# Reading substitutions in a minibinder interface

The target is an IPExxxVDY family protein from Flavobacteriaceae.

Target sequence: MQAHKMLLDEVEEVDFKLIAIYANLEPYKMAFLLNRFLNLKLMRSRFDVDFNHKDVQAMYALFTYKDLANYRDYYLVSNKFKGKARKILNAGSLFLEEEVRPLEVNLIPQYKKVDFFLKIEENIEDQQVHQLVNLIGRIPQVQAAYKIHVDQLKSKQNLIFE

Starting binder sequence: QKFTEADKKILSEMDKIMKALRELKKKGKLGSLSDAEIERYAFPAGNYFPSNPEEAEEFEPAFEEARKLIKELKKQ

Structure prediction before any mutation:
């Protein structure tokens, strides 16, 4: 088990930076505030991030911005999907019975309380990430923001976007 | 870099637009547009520009119709 885990870490790319954001906001408001305060041009991607869970296909909002002048790519992604679990109670009968209940599934289960991640690829260094965290933390609707050390992520593959 | 009254007004308008567009979508009036596609072009704050002219042209008729319907809804 340990050797298998080390092999996975060795083949995964670790060149992106990640900021966790705690904000009780709709995704489009989070994107607007980040654009306003960080001078970005995040735009809603045509395609959500899809992730299959046992009982539901989760869809996470994704916003993207390619900053060609600075050779840097930004990705804002929701960490929470609210759906409904459906359990068929009498499979094979003419009258299907099911239980429906609300559920919340996270894109990154290690960080269940995080509302959004800002992923930054290419030309970005730790000091610049620190500056972005400080700017994000000054947004009134943001409760907290902090850098995540990506090498400590267990579900890093869930942040590889097309 | 300061949160202003103008920013508050923009956020409030975004809420109104999204509420109206979600209602129109529930009524089948936005065709096959996904929620993601609706959001890409819905917000006039300059932060949601199409990445190319073809995208702008593809969605502009649908958003123009949505803006007209939102205006009618606001009269109620």
């Amino acid at each position: 088990m340990q050797a298998h885990k080390m092999l996975l870490d060795e083949v995964e790319e670790v060149d992106f930076k990640l900021i966790a954001i705690y904000a009780n906001l709709e995704p489009y408001k989070m994107a607007f505030l980040l654009n306003r305060f960080l001078n970005l041009k995040l735009m809603r991607s045509r395609f959500d991030v899809d992730f299959n869970h046992k009982d539901v296909q989760a869809m996470y909002a994704l916003f993207t911005y390619k900053d060609l002048a600075n050779y840097r790519d930004y990705y804002l992604v929701s960490n929470k999907f609210k759906g409904k679990a459906r359990k068929i109670l009498n499979a094979g009968s003419l009258f299907l019975e099911e239980e429906v209940r609300p559920l919340e599934v996270n894109l990154i289960p290690q960080y269940k309380k995080v509302d959004f991640f800002l992923k930054i690829e290419e030309n970005i260094e730790d000091q610049q990430v620190h500056q972005l965290v400080n700017l994000i933390g000054r947004i009134p609707q943001v409760q907290a923001a902090y850098k995540i050390h990506v090498d400590q992520l267990k579900s890093k593959q869930n942040l590889i976007f097309e | 870099q300061k949160f202003t009254e103008a920013d508050k007004k923009i956020l409030s308008e975004m809420d109104k637009i999204m509420k109206a567009l979600r209602e129109l979508k529930k009524k089948g009036k936005l065709g096959s547009l996904s929620d993601a596609e609706i959001e890409r072009y819905a917000f006039p704050a300059g932060n949601y520009f199409p990445s190319n002219p073809e995208e702008a042209e593809e969605f502009e008729p649908a958003f123009e119709e949505a803006r007209k319907l939102i205006k009618e809804l606001k009269k109620q």

All structures and binding outcomes here are computer predictions rather than measurements.

## Candidate 1

How does the starting binder respond to Asp7Asn in helix 1 and Glu58Ser in helix 3?

Predicted binding is greatly reduced, and the binder can no longer be placed reliably. Asp7 forms a salt bridge with target Arg36, which neutral asparagine cannot reproduce. Since Glu58 has no steady target contact, the lost bridge is the likelier cause. The starting sequence remains the working design.

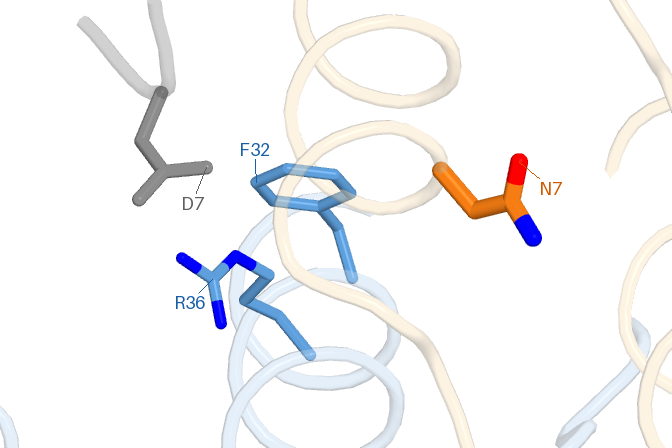
Asp7Asn is overlaid on the earlier pose, with the old side chain gray, the new one orange, and target Phe32 and Arg36 blue. The close-ups each come from a single predicted structure, whose polar contacts are dashed; the text counts only contacts that most of the models share.

## Candidate 2

What happens with Asp7Tyr and Leu11Met, both in helix 1?

The modelled interface deteriorates sharply. Both new side chains reach target Leu33, but the salt bridge to Arg36 disappears, the binder shifts, and its Lys2 loses a backbone hydrogen bond to that arginine. Nonpolar packing seems a poor replacement for these polar links.

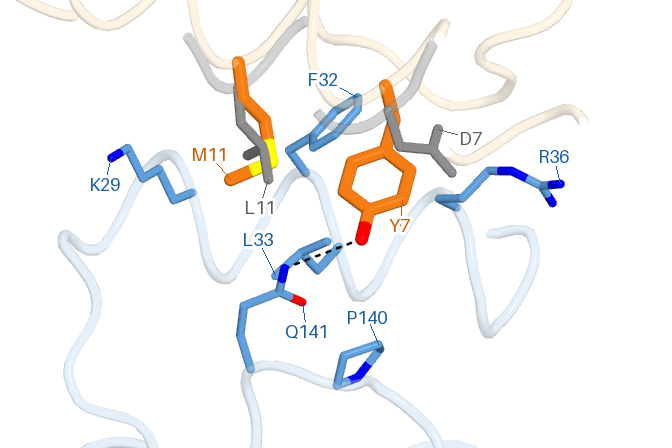
Asp7Tyr and Leu11Met appear with target Lys29, Phe32, Leu33 and Arg36.

## Candidate 3

What is the effect of Gln1Met at the N-terminus and Glu65Leu in helix 3?

Predicted binding is improved, and both substitutions enter the working design. Where glutamine only grazes target Arg36 and Phe37, methionine rests against them, plausibly because its flexible, nonpolar chain suits an aromatic neighbour. Binder Phe49 also gains contact with target Lys41, and binder Phe59 with target Phe32. Position 65 stays off the interface but could contribute indirectly.

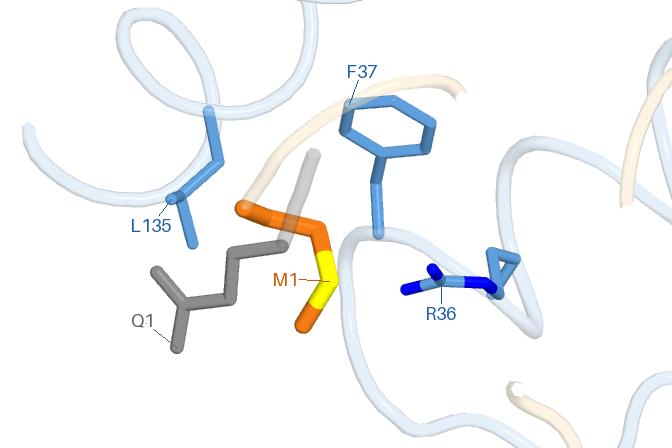
Gln1Met is shown beside target Arg36, Phe37 and Leu135.

## Candidate 4

How do Met14Ile in helix 1 and Arg40Lys in helix 2 fare?

The pair scores far below the working design. Isoleucine keeps methionine's contacts with target Tyr28 and Phe32, but lysine hardly reaches target Arg44, against which arginine lies. Binder Phe43 also leaves target Tyr28. Arginine's broad, flat tip may matter more than its charge, or branched isoleucine may disturb nearby packing.

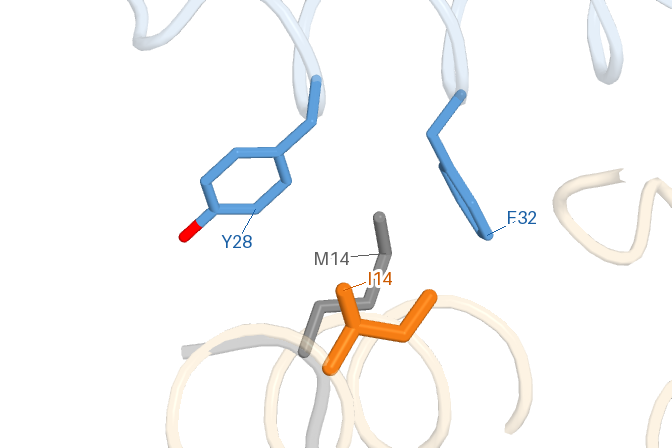
Met14Ile is drawn with target Tyr28 and Phe32.

## Candidate 5

What follows from Arg22Leu in helix 1 and Phe49Met in the loop after helix 2?

Predicted binding is reduced. Leucine cannot keep the salt bridge to target Glu26, and methionine gives up most of the ring's contact with target Lys41 and Met43. Either loss could be responsible.

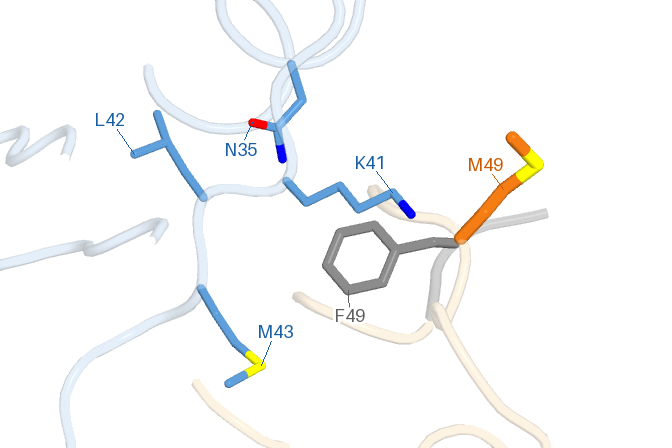
Phe49Met appears near target Asn35, Lys41, Leu42 and Met43.

## Candidate 6

Where do Glu39Phe in helix 2 and Pro53Glu in helix 3 leave the binder?

The change is computed to be unfavorable. Phenylalanine still lies against target Tyr28 and Arg44 but cannot form glutamate's salt bridge with the latter, a likely cost. Position 53 only skims target Arg36 either way. Elsewhere, binder Phe3 parts from target Pro140 and Gln141.

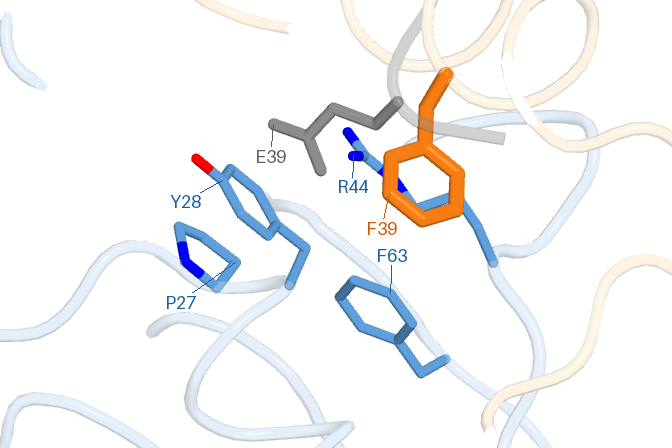
Glu39Phe is shown with target Pro27, Tyr28, Arg44 and Phe63.

## Candidate 7

What do Arg22Met in helix 1 and Asp35Glu in helix 2 do?

They are predicted to be deleterious. Methionine forfeits the salt bridge to target Glu26, while position 35 loses only a glancing contact with target Arg44. Two different nonpolar replacements of Arg22 have now accompanied a setback, suggesting that its charge pairing is useful.

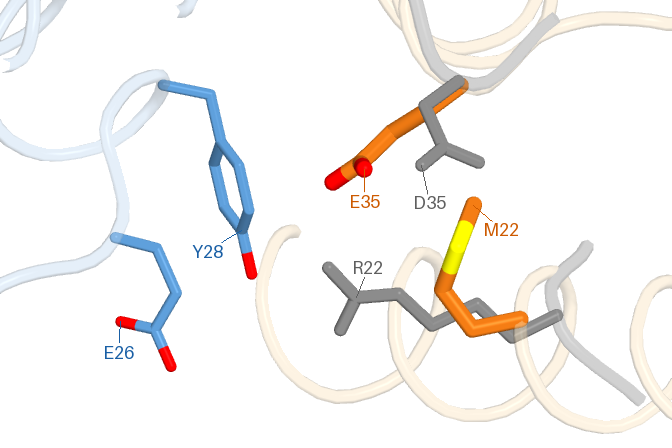
Arg22Met and Asp35Glu are drawn with target Glu26 and Tyr28.

## Candidate 8

How does the binder take Ala42Gly in helix 2 and Phe49Asp in the following loop?

The modelled interface improves, making this the working design. Neither new residue steadily touches the target, and the ring's packing against target Lys41 and Met43 is gone. However, binder Asn47 gains hydrogen bonds to target Asn39 and the backbone of target Asn35. The loop may settle differently, though neither substitution can be credited alone.

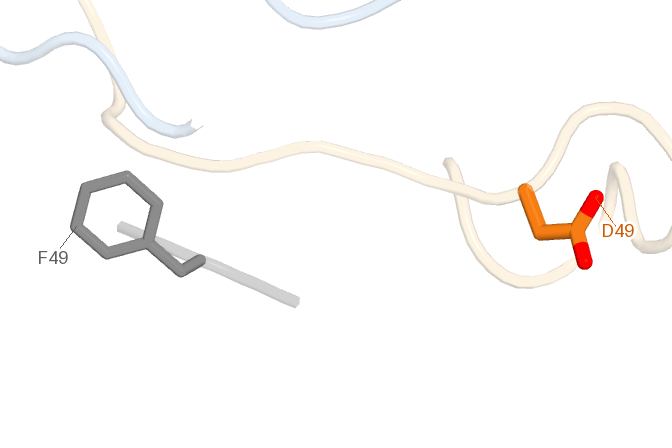
Phe49Asp is shown with the old binder laid onto the new pose.

## Candidate 9

What comes of Phe3Leu near the N-terminus and Asn47Leu in the loop after helix 2?

Predicted binding is strongly reduced. Leu47 meets target Lys41, but its side chain cannot hydrogen-bond to target Asn35 or Asn39. Leu3 trades target Pro140 and Gln141 for Phe37. Losing the loop's polar attachment is a plausible cause, although the two effects are not separated.

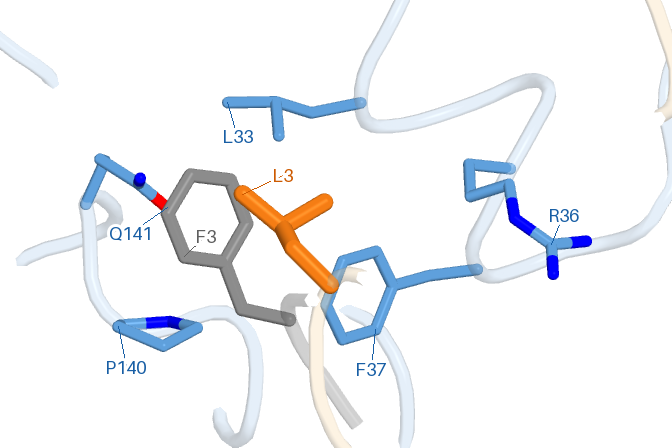
Phe3Leu appears among target Leu33, Phe37, Pro140 and Gln141.

## Candidate 10

How do Ile10Leu in helix 1 and Phe43Tyr just past helix 2 compare with the working design?

They score far below it. Leu10 still touches target Phe32, and tyrosine keeps the ring's contacts while adding hydrogen bonds to target Asn35 and the backbone of target Leu42. The contacts do not explain this result.

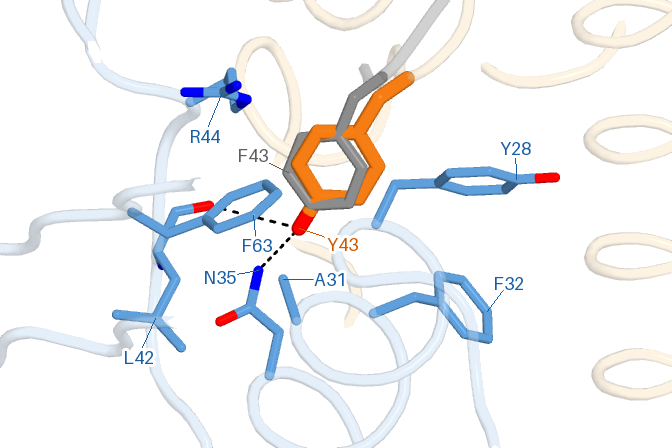
Phe43Tyr is drawn with target Tyr28, Phe32, Asn35, Leu42 and Phe63.

## Candidate 11

What is the outcome of Ala36Ser and Gly42Ala, both in helix 2?

The modelled interface deteriorates. Position 36 remains at the fringe of target Arg44, Arg46 and Asp48, and position 42 still has no steady contact, but binder Glu39 loses its packing against target Arg44. Restoring alanine may restrict a backbone shape that glycine allows, though serine could also contribute.

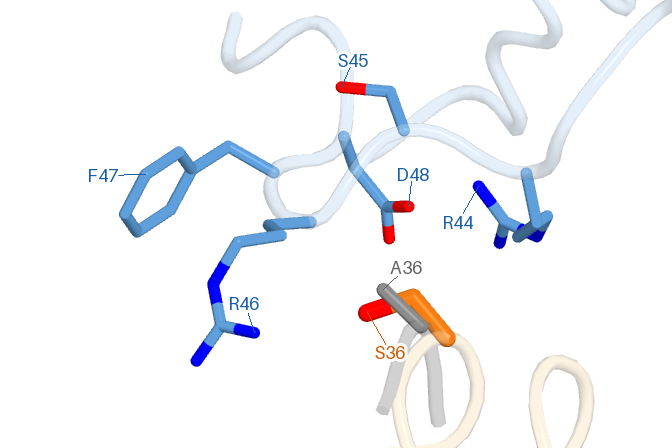
Ala36Ser is shown beside the target stretch from Arg44 to Asp48.

## Candidate 12

What happens when Asp7Gly in helix 1 joins Tyr48Glu in the loop after helix 2?

The combination is computed to be highly unfavorable, leaving no dependable binding pose. Both original residues hold target Arg36, Asp7 through a salt bridge and Tyr48 through a hydrogen bond and packing. Removing them probably releases that arginine, and glycine may also loosen the helix.

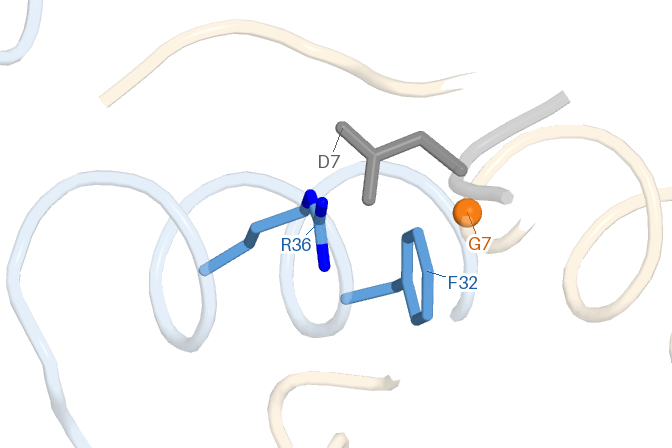
Asp7Gly appears with target Phe32 and Arg36.

## Candidate 13

How do N-terminal Lys2Asp and Phe3Tyr fare alongside the helical substitutions Asp7Ile and Arg40His?

Predicted binding is greatly reduced. Histidine preserves arginine's contacts with target Arg44 and Arg46 and adds a hydrogen bond to the latter. Tyr3 hydrogen-bonds to target Arg36 but abandons target Leu33, Pro140 and Gln141. Positions 2 and 7 lose their polar links to Arg36, and the missing salt bridge is again a suspect.

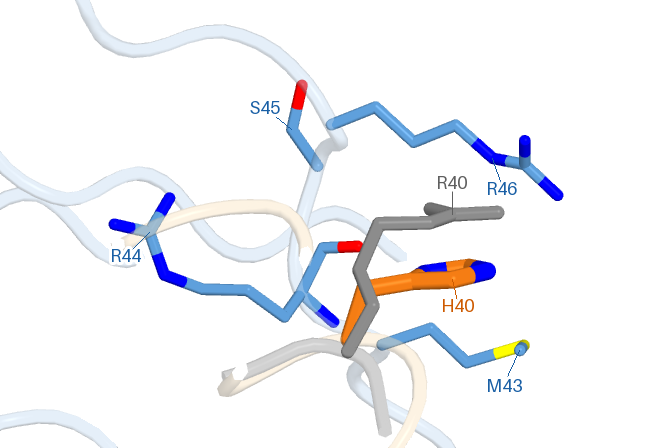
Arg40His is drawn with target Met43, Arg44, Ser45 and Arg46.

## Candidate 14

What results from Met1Lys at the N-terminus and Met14Leu in helix 1?

The pair is predicted to be strongly deleterious. Lysine brings a positive charge close to target Arg36, while leucine keeps target Tyr28 but loses Phe32. Charge repulsion and leucine's shorter reach may both count.

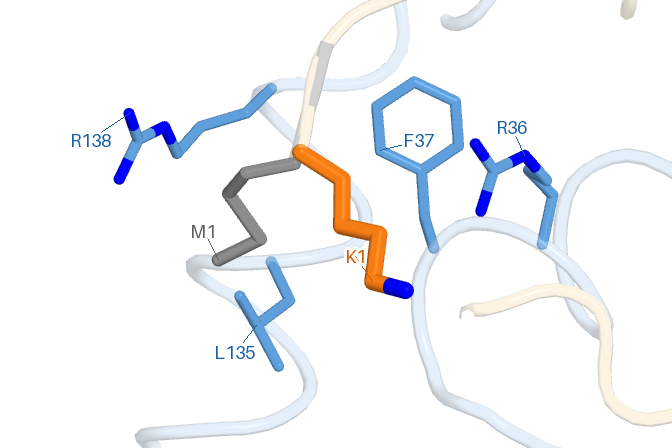
Met1Lys is shown near target Arg36, Phe37, Leu135 and Arg138.

## Candidate 15

What do Asp7Gly and Leu11Ile do together in helix 1?

The modelled interface deteriorates markedly. Glycine has no side chain to pair with target Arg36, and isoleucine retains target Phe32 but not Lys29. A new hydrogen bond from binder Thr4 to target Arg36 apparently cannot compensate.

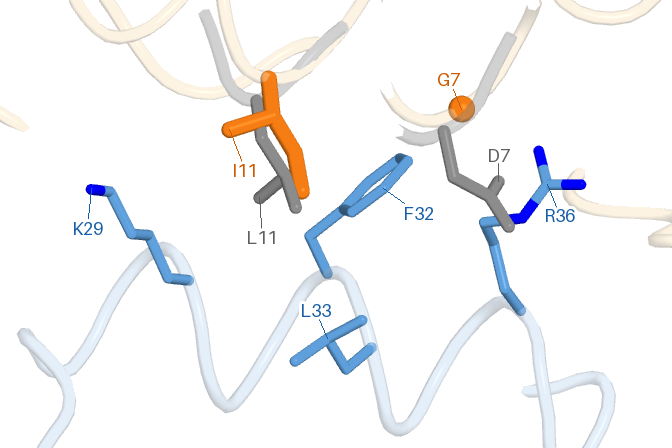
Leu11Ile and Asp7Gly appear with target Lys29, Phe32, Leu33 and Arg36.

## Candidate 16

How does the binder respond to Lys2Glu, Phe3Leu and Phe43Leu in its loops, plus Lys27Glu in helix 1?

This candidate scores above the working design and replaces it. Leu3 sits against target Phe37 and Pro140. Leu43 keeps target Tyr28 while giving up Ala31, Phe32 and Phe63. Glu2 loses the backbone hydrogen bond to target Arg36, and position 27 stays off the interface.

Elsewhere, binder Asp15 and Glu39 gain packing against target Lys29 and Tyr28 respectively, and the backbone of binder Gly46 hydrogen-bonds to target Asn35. Smaller side chains may allow a closer fit, and added negative charge may suit this arginine-rich surface, but no substitution is isolated.

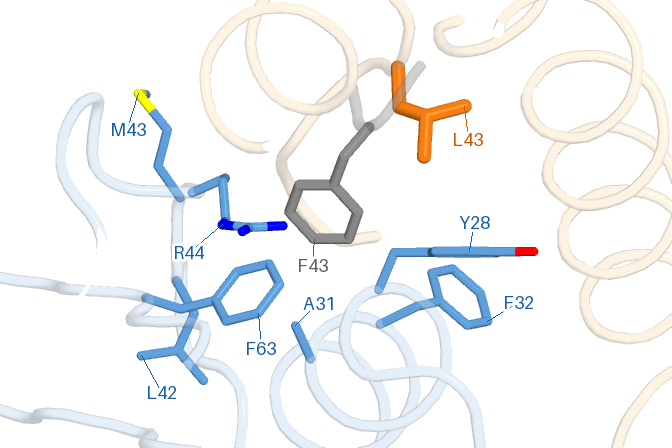
Phe43Leu is drawn among target Tyr28, Ala31, Phe32 and Phe63.

## Candidate 17

What is the effect of Ile10Glu in helix 1 and Glu39Gln in helix 2?

Predicted binding is sharply reduced. Glu10 gains a salt bridge to target Arg36 but places a charge against the nonpolar ring of target Phe32. Gln39 offers target Arg44 a hydrogen bond in place of a salt bridge. These probable costs seem to outweigh the new pairing.

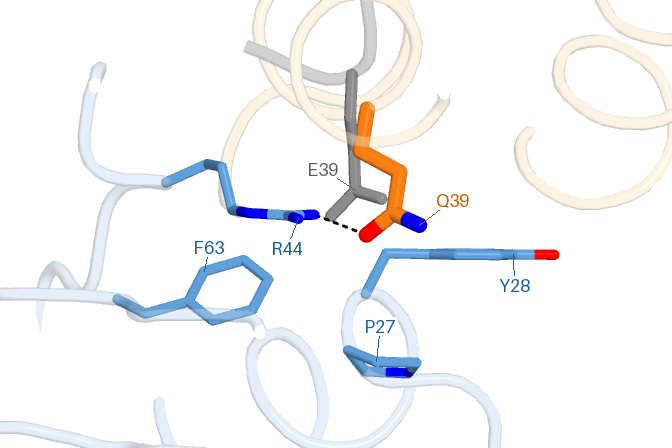
Glu39Gln appears beside target Pro27, Tyr28, Arg44 and Phe63.

## Candidate 18

What follows from Ile10Leu and Leu11Tyr in helix 1, Tyr41Phe in helix 2 and Tyr48Trp in the next loop?

The set is computed to be highly unfavorable. Trp48 loses tyrosine's hydrogen bond to target Arg36, and Phe41 loses a faint contact with target Arg46. Leu10 keeps target Phe32, while bulky Tyr11 adds target Leu33. The weaker hold on Arg36 may matter, as may Ile10Leu, which candidate 10 shares.

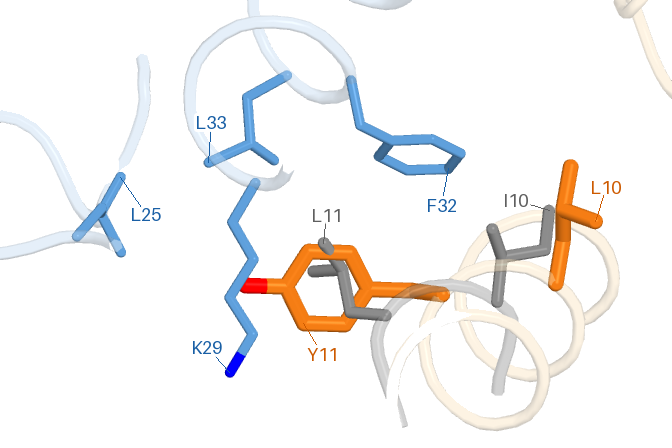
Leu11Tyr and Ile10Leu are shown with target Leu25, Lys29, Phe32 and Leu33.

## What the target wants

The best design is candidate 16, whose predicted binding is far above that of the start, with a confidently modelled interface. It carries Gln1Met, Lys2Glu, Phe3Leu, Lys27Glu, Ala42Gly, Phe43Leu, Phe49Asp and Glu65Leu.

Final binder sequence: MELTEADKKILSEMDKIMKALRELKKEGKLGSLSDAEIERYGLPAGNYDPSNPEEAEEFEPAFELARKLIKELKKQ

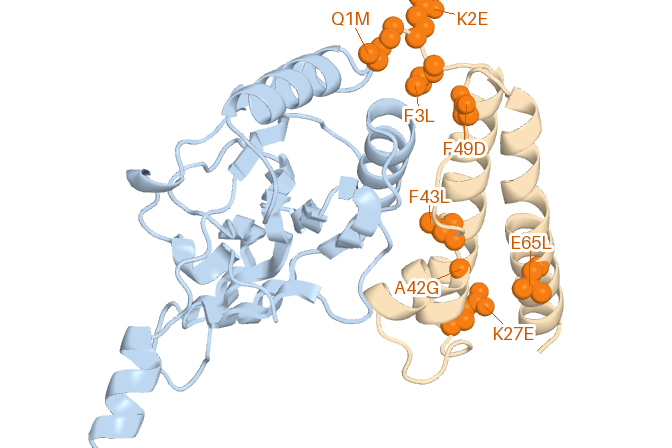
The final complex shows the target in pale blue and the binder in pale orange, with side chains that differ from the start as orange spheres.

The predictions favor a nonpolar centre over target Tyr28 and Phe32, supplied by binder Ile10, Leu11, Met14, Met18, Leu43 and Phe59. Binder Met1 and Leu3 cover a second patch around target Phe37, Leu135 and Pro140.

Around that centre, they favor complementary charges: binder Asp7 with target Arg36, and likewise Asp15 with Lys29, Arg22 with Glu26, Glu37 with Arg46, and Glu39 with Arg44. Hydrogen bonds complete the interface, running from binder Arg40 to the backbone of target Arg44, and from binder Gly46, Asn47 and Tyr48 to target Asn35, Asn39 and Arg36 respectively.

Because every candidate combines substitutions, preferences at single positions remain inferences. The most consistent is to keep Asp7, since every candidate lacking it scores far lower. The predictions also discourage neutralizing binder positions 22 or 39, placing a positive charge at position 1, and removing the hydrogen-bonding groups at 47 or 48. Even conservative swaps at 10, 11 and 14 accompany large predicted losses, whereas the best design does without aromatic rings at 3, 43 and 49.